Mutations in a minibinder against an Rv2179c-like exoribonuclease domain

The target was a 3'-5' exoribonuclease Rv2179c-like domain-containing protein, or possibly one domain of it.

Target sequence: MTDRVMLDIETLGLDPGATIVALAAVRFDADGVGDTFQRSISMTSCQRAGLTIDAETLDWWLAQDELAKEQLSGGDRLADVLEDFAEWYGDADEIWANSPSFDCDILSAAYDAVGLDEPWDFWNERDFRTLSSFEAAPEPEQAGVEHDALDDAVHQAEIAAETLRRLGEPEVKA

Starting minibinder, 78 residues: RRPLTPAERVLQDAYRRLNENVTPENIRAFAEALPEGDQPAFYAVKDDAVRRAGGDPALLKLILMDAIAPFMEKIKAR

Predicted complex (target, then binder):
């Protein structure tokens, strides 16, 4: 059975090199979601590593409600979180995101900044975005109080699991 | 840990575009990023994925992206 990870991060920028304030992930397969990883990351540790804060992104965060903004408070050292994520990731076969060009690239740049290796290879990256737009009416991302990286990752993983079940159903032709 | 080579960056970019949207253009770009000797085998894998997907774009993406992993591993192993 393929061991899959759905990744979601919260950042203070939109490009590689951005500060990461939350890292969330969930394991999943066709049967559903499993083990989770969730950490807050210290902005100070990110800046010490050379990561940056984008002013427009910070302005966006300042406009959010208090529950969402709690993700900006405190957090663990960047290098410690990245080491723990690599250990948790282990031998996973796939890393999924909406989208790898955002989540995986920004996370990879953070690994580079602290001199560590990310635990995945780029050909294990899977883009969730196309799946999310296929079978349901298009919905804008749910903004506001629900901007929790783990909740987003779990929701995305549940959608991906349903798509995988369709692949395995007797009436779905290859 | 080493930086990606220029060829690996080209392949990464092509992989990312294909991963975002499985289109004829992105399929061709990925094939062209592979070693020339691997291209016929890739097109055979692609034709099989299209047939198995039966017109479902989400299934096509799942089947195709799983099927191309061996091509990527061979390149890195060199």
């Amino acid at each position: 059975m393929t061991d899959r990870v759905m990744l979601d991060i919260e950042t203070l920028g939109l490009d590689p090199g951005a500060t990461i304030v939350a890292l969330a992930a969930v394991r999943f397969d066709a049967d559903g979601v499993g083990d989770t990883f969730q950490r807050s990351i210290s902005m100070t540790s990110c800046q010490r590593a050379g990561l940056t804060i984008d002013a427009e992104t910070l302005d966006w965060w300042l406009a959010q409600d208090e529950l969402a903004k709690e993700q900006l408070s405190g957090g663990d050292r960047l290098a410690d979180v990245l080491e723990d994520f690599a250990e948790w990731y282990g031998d996973a076969d796939e890393i999924w995101a909406n989208s790898p060009s955002f989540d995986c690239d920004i996370l990879s740049a953070a690994y580079d900044a602290v001199g560590l290796d990310e635990p995945w290879d780029f050909w294990n990256e899977r883009d969730f975005r196309t799946l999310s737009s296929f079978e349901a009416a298009p919905e804008p991302e749910q903004a506001g109080v629900e901007h929790d990286a783990l909740d987003d990752a779990v929701h995305q993983a549940e959608i991906a699991a349903e798509t995988l079940r369709r692949l395995g159903e007797p009436e779905v032709k290859a | 840990r080493r930086p990606l080579t220029p060829a690996e960056r080209v392949l990464q970019d092509a992989y990312r575009r294909l991963n975002e949207n499985v289109t004829p253009e992105n399929i061709r770009a990925f094939a062209e990023a592979l070693p020339e000797g691997d291209q016929p085998a890739f097109y055979a894998v692609k034709d099989d994925a299209v047939r198995r997907a039966g017109g479902d774009p989400a299934l096509l993406k799942l089947i195709l992206m799983d099927a191309i992993a061996p091509f990527m591993e061979k390149i890195k192993a060199r």

The site comprised the target's aromatic residues F122 and W123, a strand running from E125 to D127, and the neighbouring surface around T130 and F134. The binder faced it with helices 1 and 4. All structures and outcomes described here were computed, not measured. Each variant was made from, and compared with, the best design so far, called the reference.

1. E73P was predicted to make the binder bind much worse. Binder E73, in helix 4, had made no steady contact with the target, yet the variant could not be placed with confidence. Proline lacks a backbone NH and may have distorted a helix that supplied much of the interface.

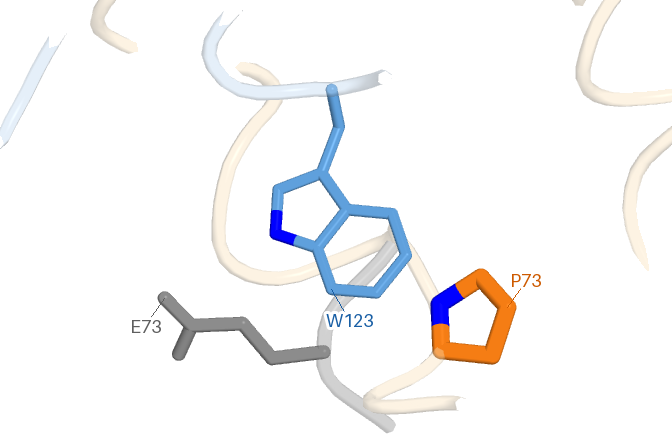
E73P near target W123, with the variant laid onto the reference pose, the old side chain in gray, the new in orange and target residues in blue. Dashes in these pictures mark polar contacts in a single prediction; the discussion ignores those that don't recur across predictions.

2. The R16V variant was modelled as a far weaker binder than the reference. From helix 1, R16 had formed salt bridges with target D105 and E125, and with valine no reliable binding mode emerged. A short, nonpolar side chain probably left these carboxylates without a partner, and valine is also a poor helix former.

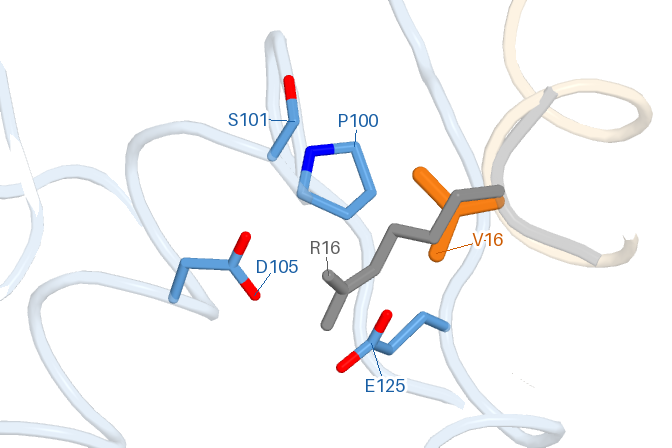
R16V laid onto the reference pose, with target S101, D105 and E125.

3. After A58G and L62M, both in helix 4, predicted binding was about level with the reference. A58 had rested against target F134, whereas glycine only grazed T130 and F134. L62 had lain against target W96, T163 and L164; methionine kept L164 and reached P170. Binder E20 also gained a hydrogen bond to target S101, so losses and gains may have balanced.

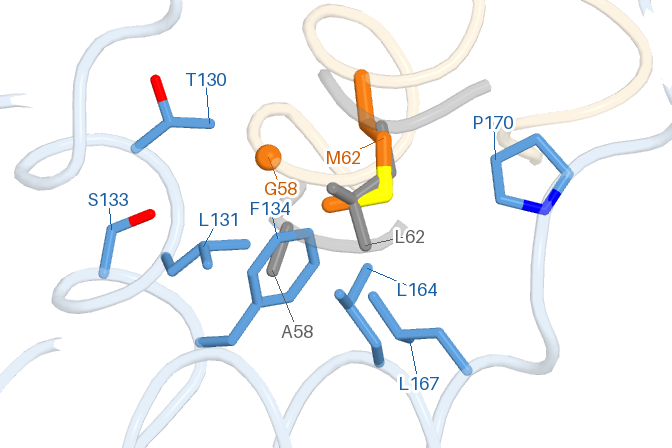
L62M and A58G, with target T130, F134, L164 and P170.

4. Q12M and Y15F, modelled together in helix 1, appeared to leave binding essentially unaffected. Methionine lay against target F122 as glutamine had. Phenylalanine preserved the packing of Y15 on target F122 and W123 but lost its hydrogen bonds to R126 and to the backbone of W123 and E125. This suggested that the ring mattered more than the hydroxyl.

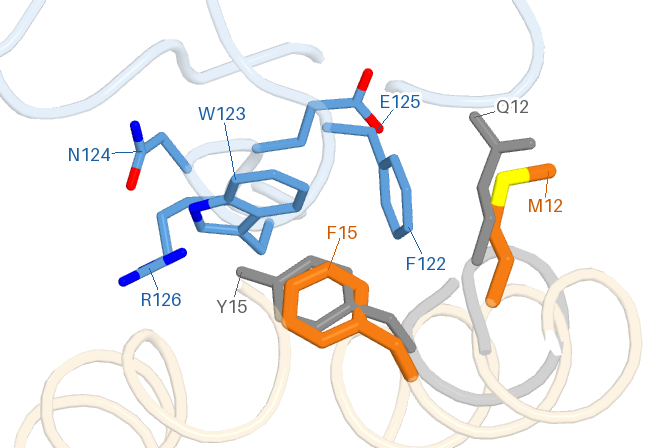
Y15F and Q12M, with target F122, W123, E125 and R126.

5. With Y15R and G54F, predicted affinity was severely compromised, and the variant had no dependable pose. Arginine replaced the ring that had sat against target F122 and W123, and brought a positive charge to a position beside R126. Binder G54, in a loop, had only brushed target K173, but phenylalanine there could have strained the backbone. Either mutation might have been responsible.

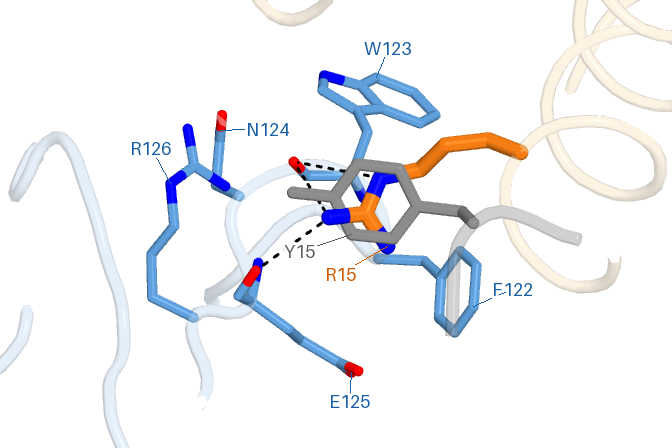
Y15R, with target F122, W123, E125 and R126.

6. On this prediction, D56S with L59I would make little difference to binding. Loop residue D56 gave up a salt bridge with target R166, and serine made only glancing contact with F134. In helix 4, position 59 moved its packing from target L167 to F134. The salt bridge seemed dispensable, at least alongside this repacking.

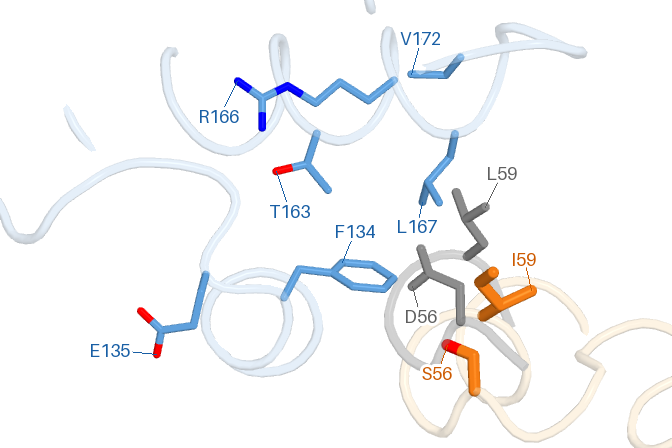
L59I and D56S, with target F134, R166 and L167.

7. Q12L was expected to make the binder bind far worse. Q12 had leaned on target F122, and the leucine variant yielded no trustworthy complex. Since methionine had been tolerated in variant 4, hydrophobicity alone was an unlikely cause. Leucine's shorter, forked shape may have fitted poorly, but the contacts did not explain so large an effect.

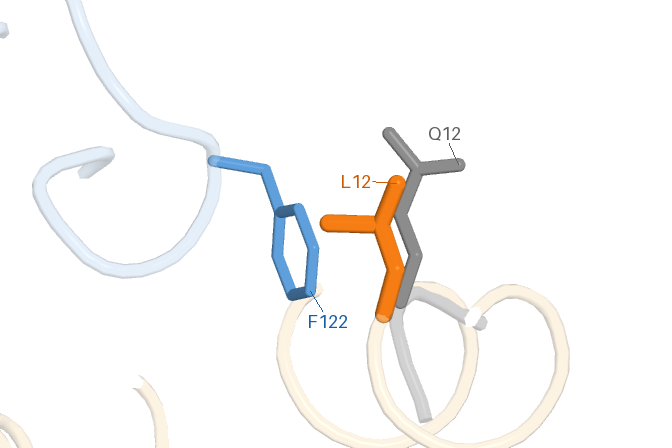
Q12L laid onto the reference pose, beside target F122.

8. The N19D, E73D variant was computed to be a much weaker binder, with no well-defined pose. N19, in helix 1, had packed against target R126 and D127 and hydrogen bonded to the backbone of E125 and D127. Aspartate lacks the amide donor and would add negative charge near acidic residues. That was a plausible cause, although aspartate at position 73 could also have weakened helix 4.

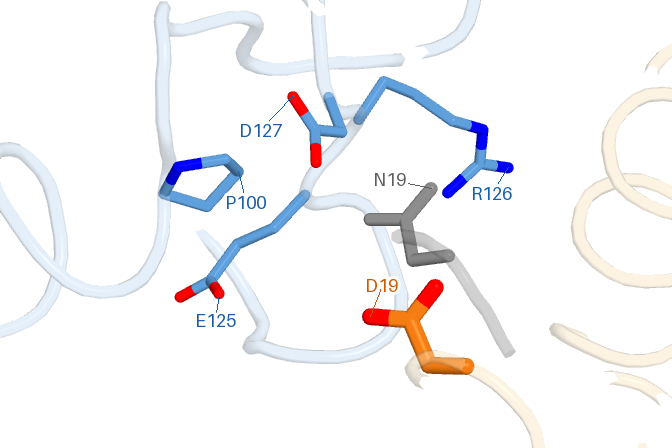
N19D, with target E125, R126 and D127.

9. After A58V and F71L, both in helix 4, predicted binding was far better than that of the reference. Valine met target F134 as alanine had, offering more nonpolar surface, while position 71 made no steady target contact before or after. Binder L11 newly packed against target F122, binder E20 gained a hydrogen bond to S101, and binder E73 came close to the like-charged D121. Fuller packing at 58 or an internal adjustment at 71 could have reseated the binder; their contributions were not separated. This variant became the reference, and both mutations were carried forward.

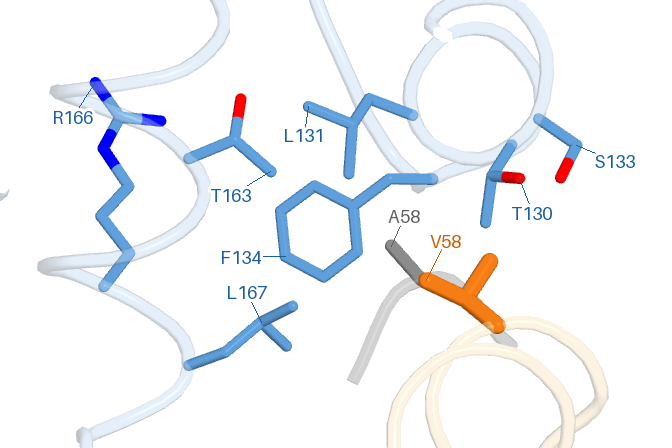
A58V, with target T130, S133 and F134.

10. Y15F and E73T were modelled next and appeared to leave binding about the same. F15 retained the packing on target F122, W123 and E125 without tyrosine's hydrogen bonds, again pointing to the ring. In the new reference, E73 packed against and hydrogen bonded to target W123. Threonine kept the hydrogen bond, losing both the packing and the unfavourable charge near D121.

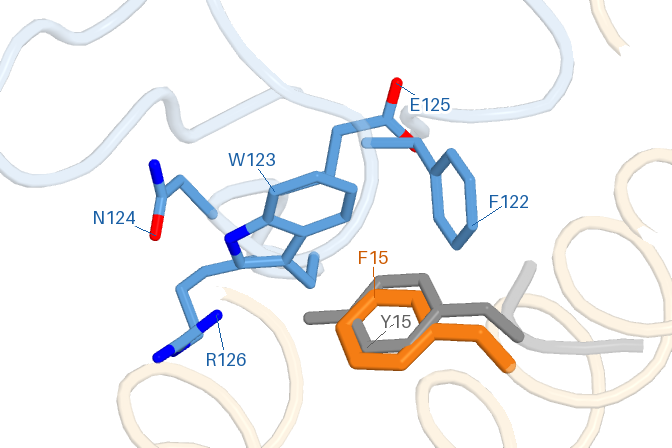
Y15F, with target F122, W123, E125 and R126.

11. With E73L alone, predicted affinity was essentially unaltered. Leucine scarcely reached target W123 and could not hydrogen bond to it, and binder K76 lost its salt bridge with target D121. Removing the repulsion between E73 and D121 may have offset these losses.

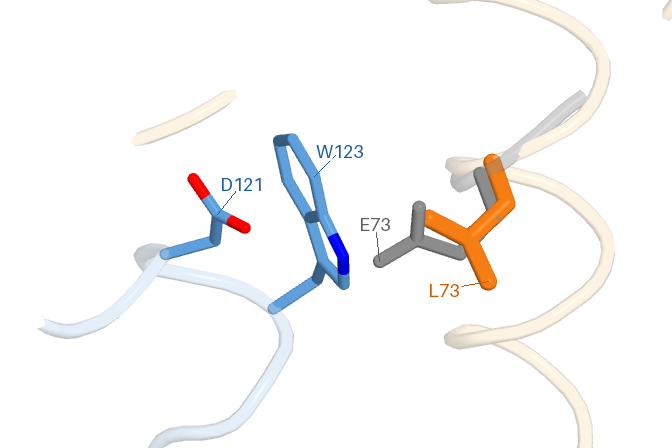
E73L, with target D121 and W123.

12. On this prediction, R16H would leave binding much as it was. Histidine replaced the salt bridges to target D105 and E125 with a hydrogen bond to E125. Binder Y15 and the backbone of M65 also lost hydrogen bonds to target R126. Taken with R16V, which was tested on the starting design, this suggested that position 16 needed a polar partner for E125 more than a full charge.

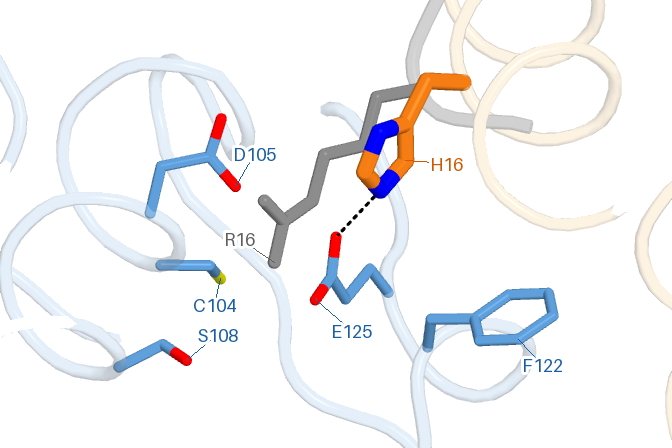
R16H, with target D105, F122 and E125.

13. D66N with E73L was predicted to make the binder bind worse. In helix 4, asparagine reduced the salt bridge between D66 and target R126 to a hydrogen bond, although it removed a like charge near target E94. L73 packed against target W123, binder N19 gained contacts with D127, and binder M72 lost its contact with F122. Because E73L alone had been neutral, the lost salt bridge was the likelier cause.

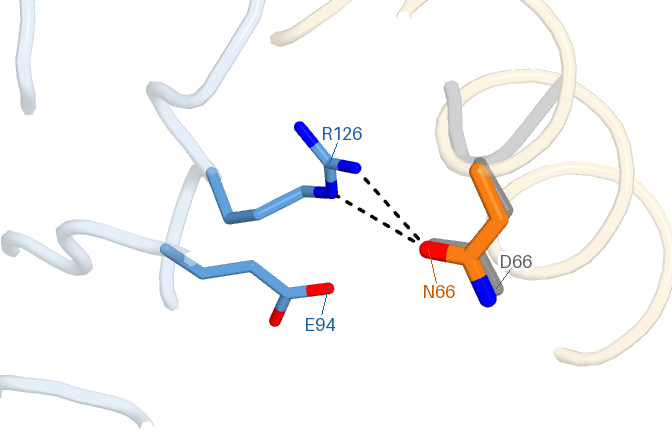
D66N, with target E94 and R126.

14. The Y15R, E73D variant was modelled as a far weaker binder, and its position on the target was uncertain. It gave up the tyrosine ring against target F122, W123 and E125, and shortened the acidic side chain that had contacted W123. Both Y15R variants had now fared badly while both Y15F variants held level, consistent with a need for an aromatic ring. Neither mutation was isolated, however, and E73D had also been present in variant 8.

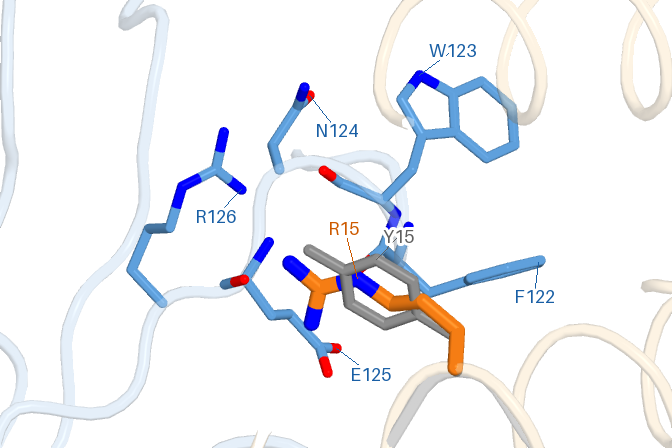
Y15R laid onto the reference pose, with target F122, W123, E125 and R126.

15. After Q12R, predicted binding was better than that of the reference. Arginine packed against target F122 as glutamine had, possibly adding a cation–π interaction with the ring. Binder V58 gained packing on target T130, and binder E20 formed a salt bridge with R129 while approaching the like-charged D127. The gain may therefore have been partly indirect. Q12R was retained.

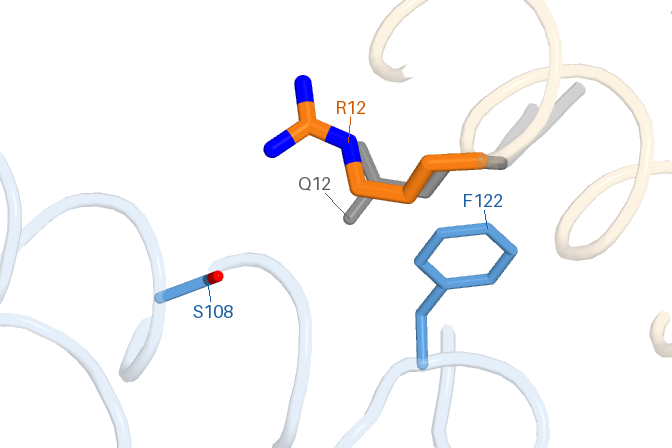
Q12R, with target S108 and F122.

The best design overall was variant 15, carrying Q12R, A58V and F71L. It was predicted to bind far better than the starting design, with a confidently modelled interface.

Final sequence: RRPLTPAERVLRDAYRRLNENVTPENIRAFAEALPEGDQPAFYAVKDDAVRRAGGDPVLLKLILMDAIAPLMEKIKAR

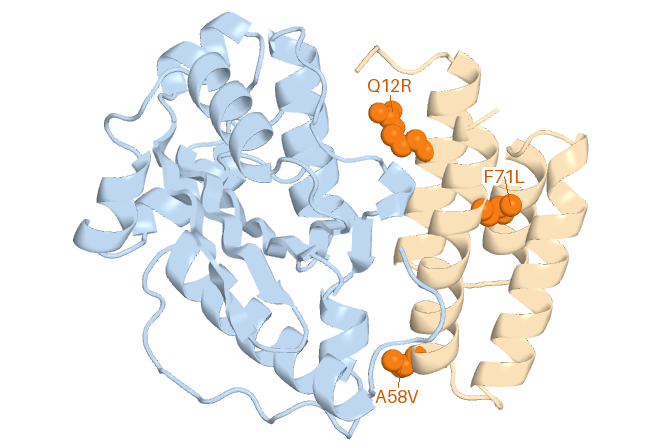
The final complex, with the target in pale blue, the binder in pale orange and the side chains that differed from the start as orange spheres.

The predictions favoured covering target F122 and W123 with binder L11, R12, Y15 and M72. Position 15 appeared to need an aromatic ring, with the hydroxyl optional, and position 12 suited a long, flexible side chain, arginine most of all. Along the target's charged strand, the models favoured a hydrogen-bond donor at 16 for E125, probably a neutral amide at 19 for the backbone, and a carboxylate at 66 for R126. Binder E20 and K61 added salt bridges to target R129 and D127. Around target F134, nonpolar residues at 58, 59 and 62 completed the interface, with V58 and the noncontacting L71 favoured as a pair. Position 73 accepted glutamate, threonine or leucine. The predictions argued against proline at 73, valine at 16 and leucine at 12 and, on the less direct evidence of paired mutations, against arginine at 15, aspartate at 19 or 73, and loss of the charge at 66.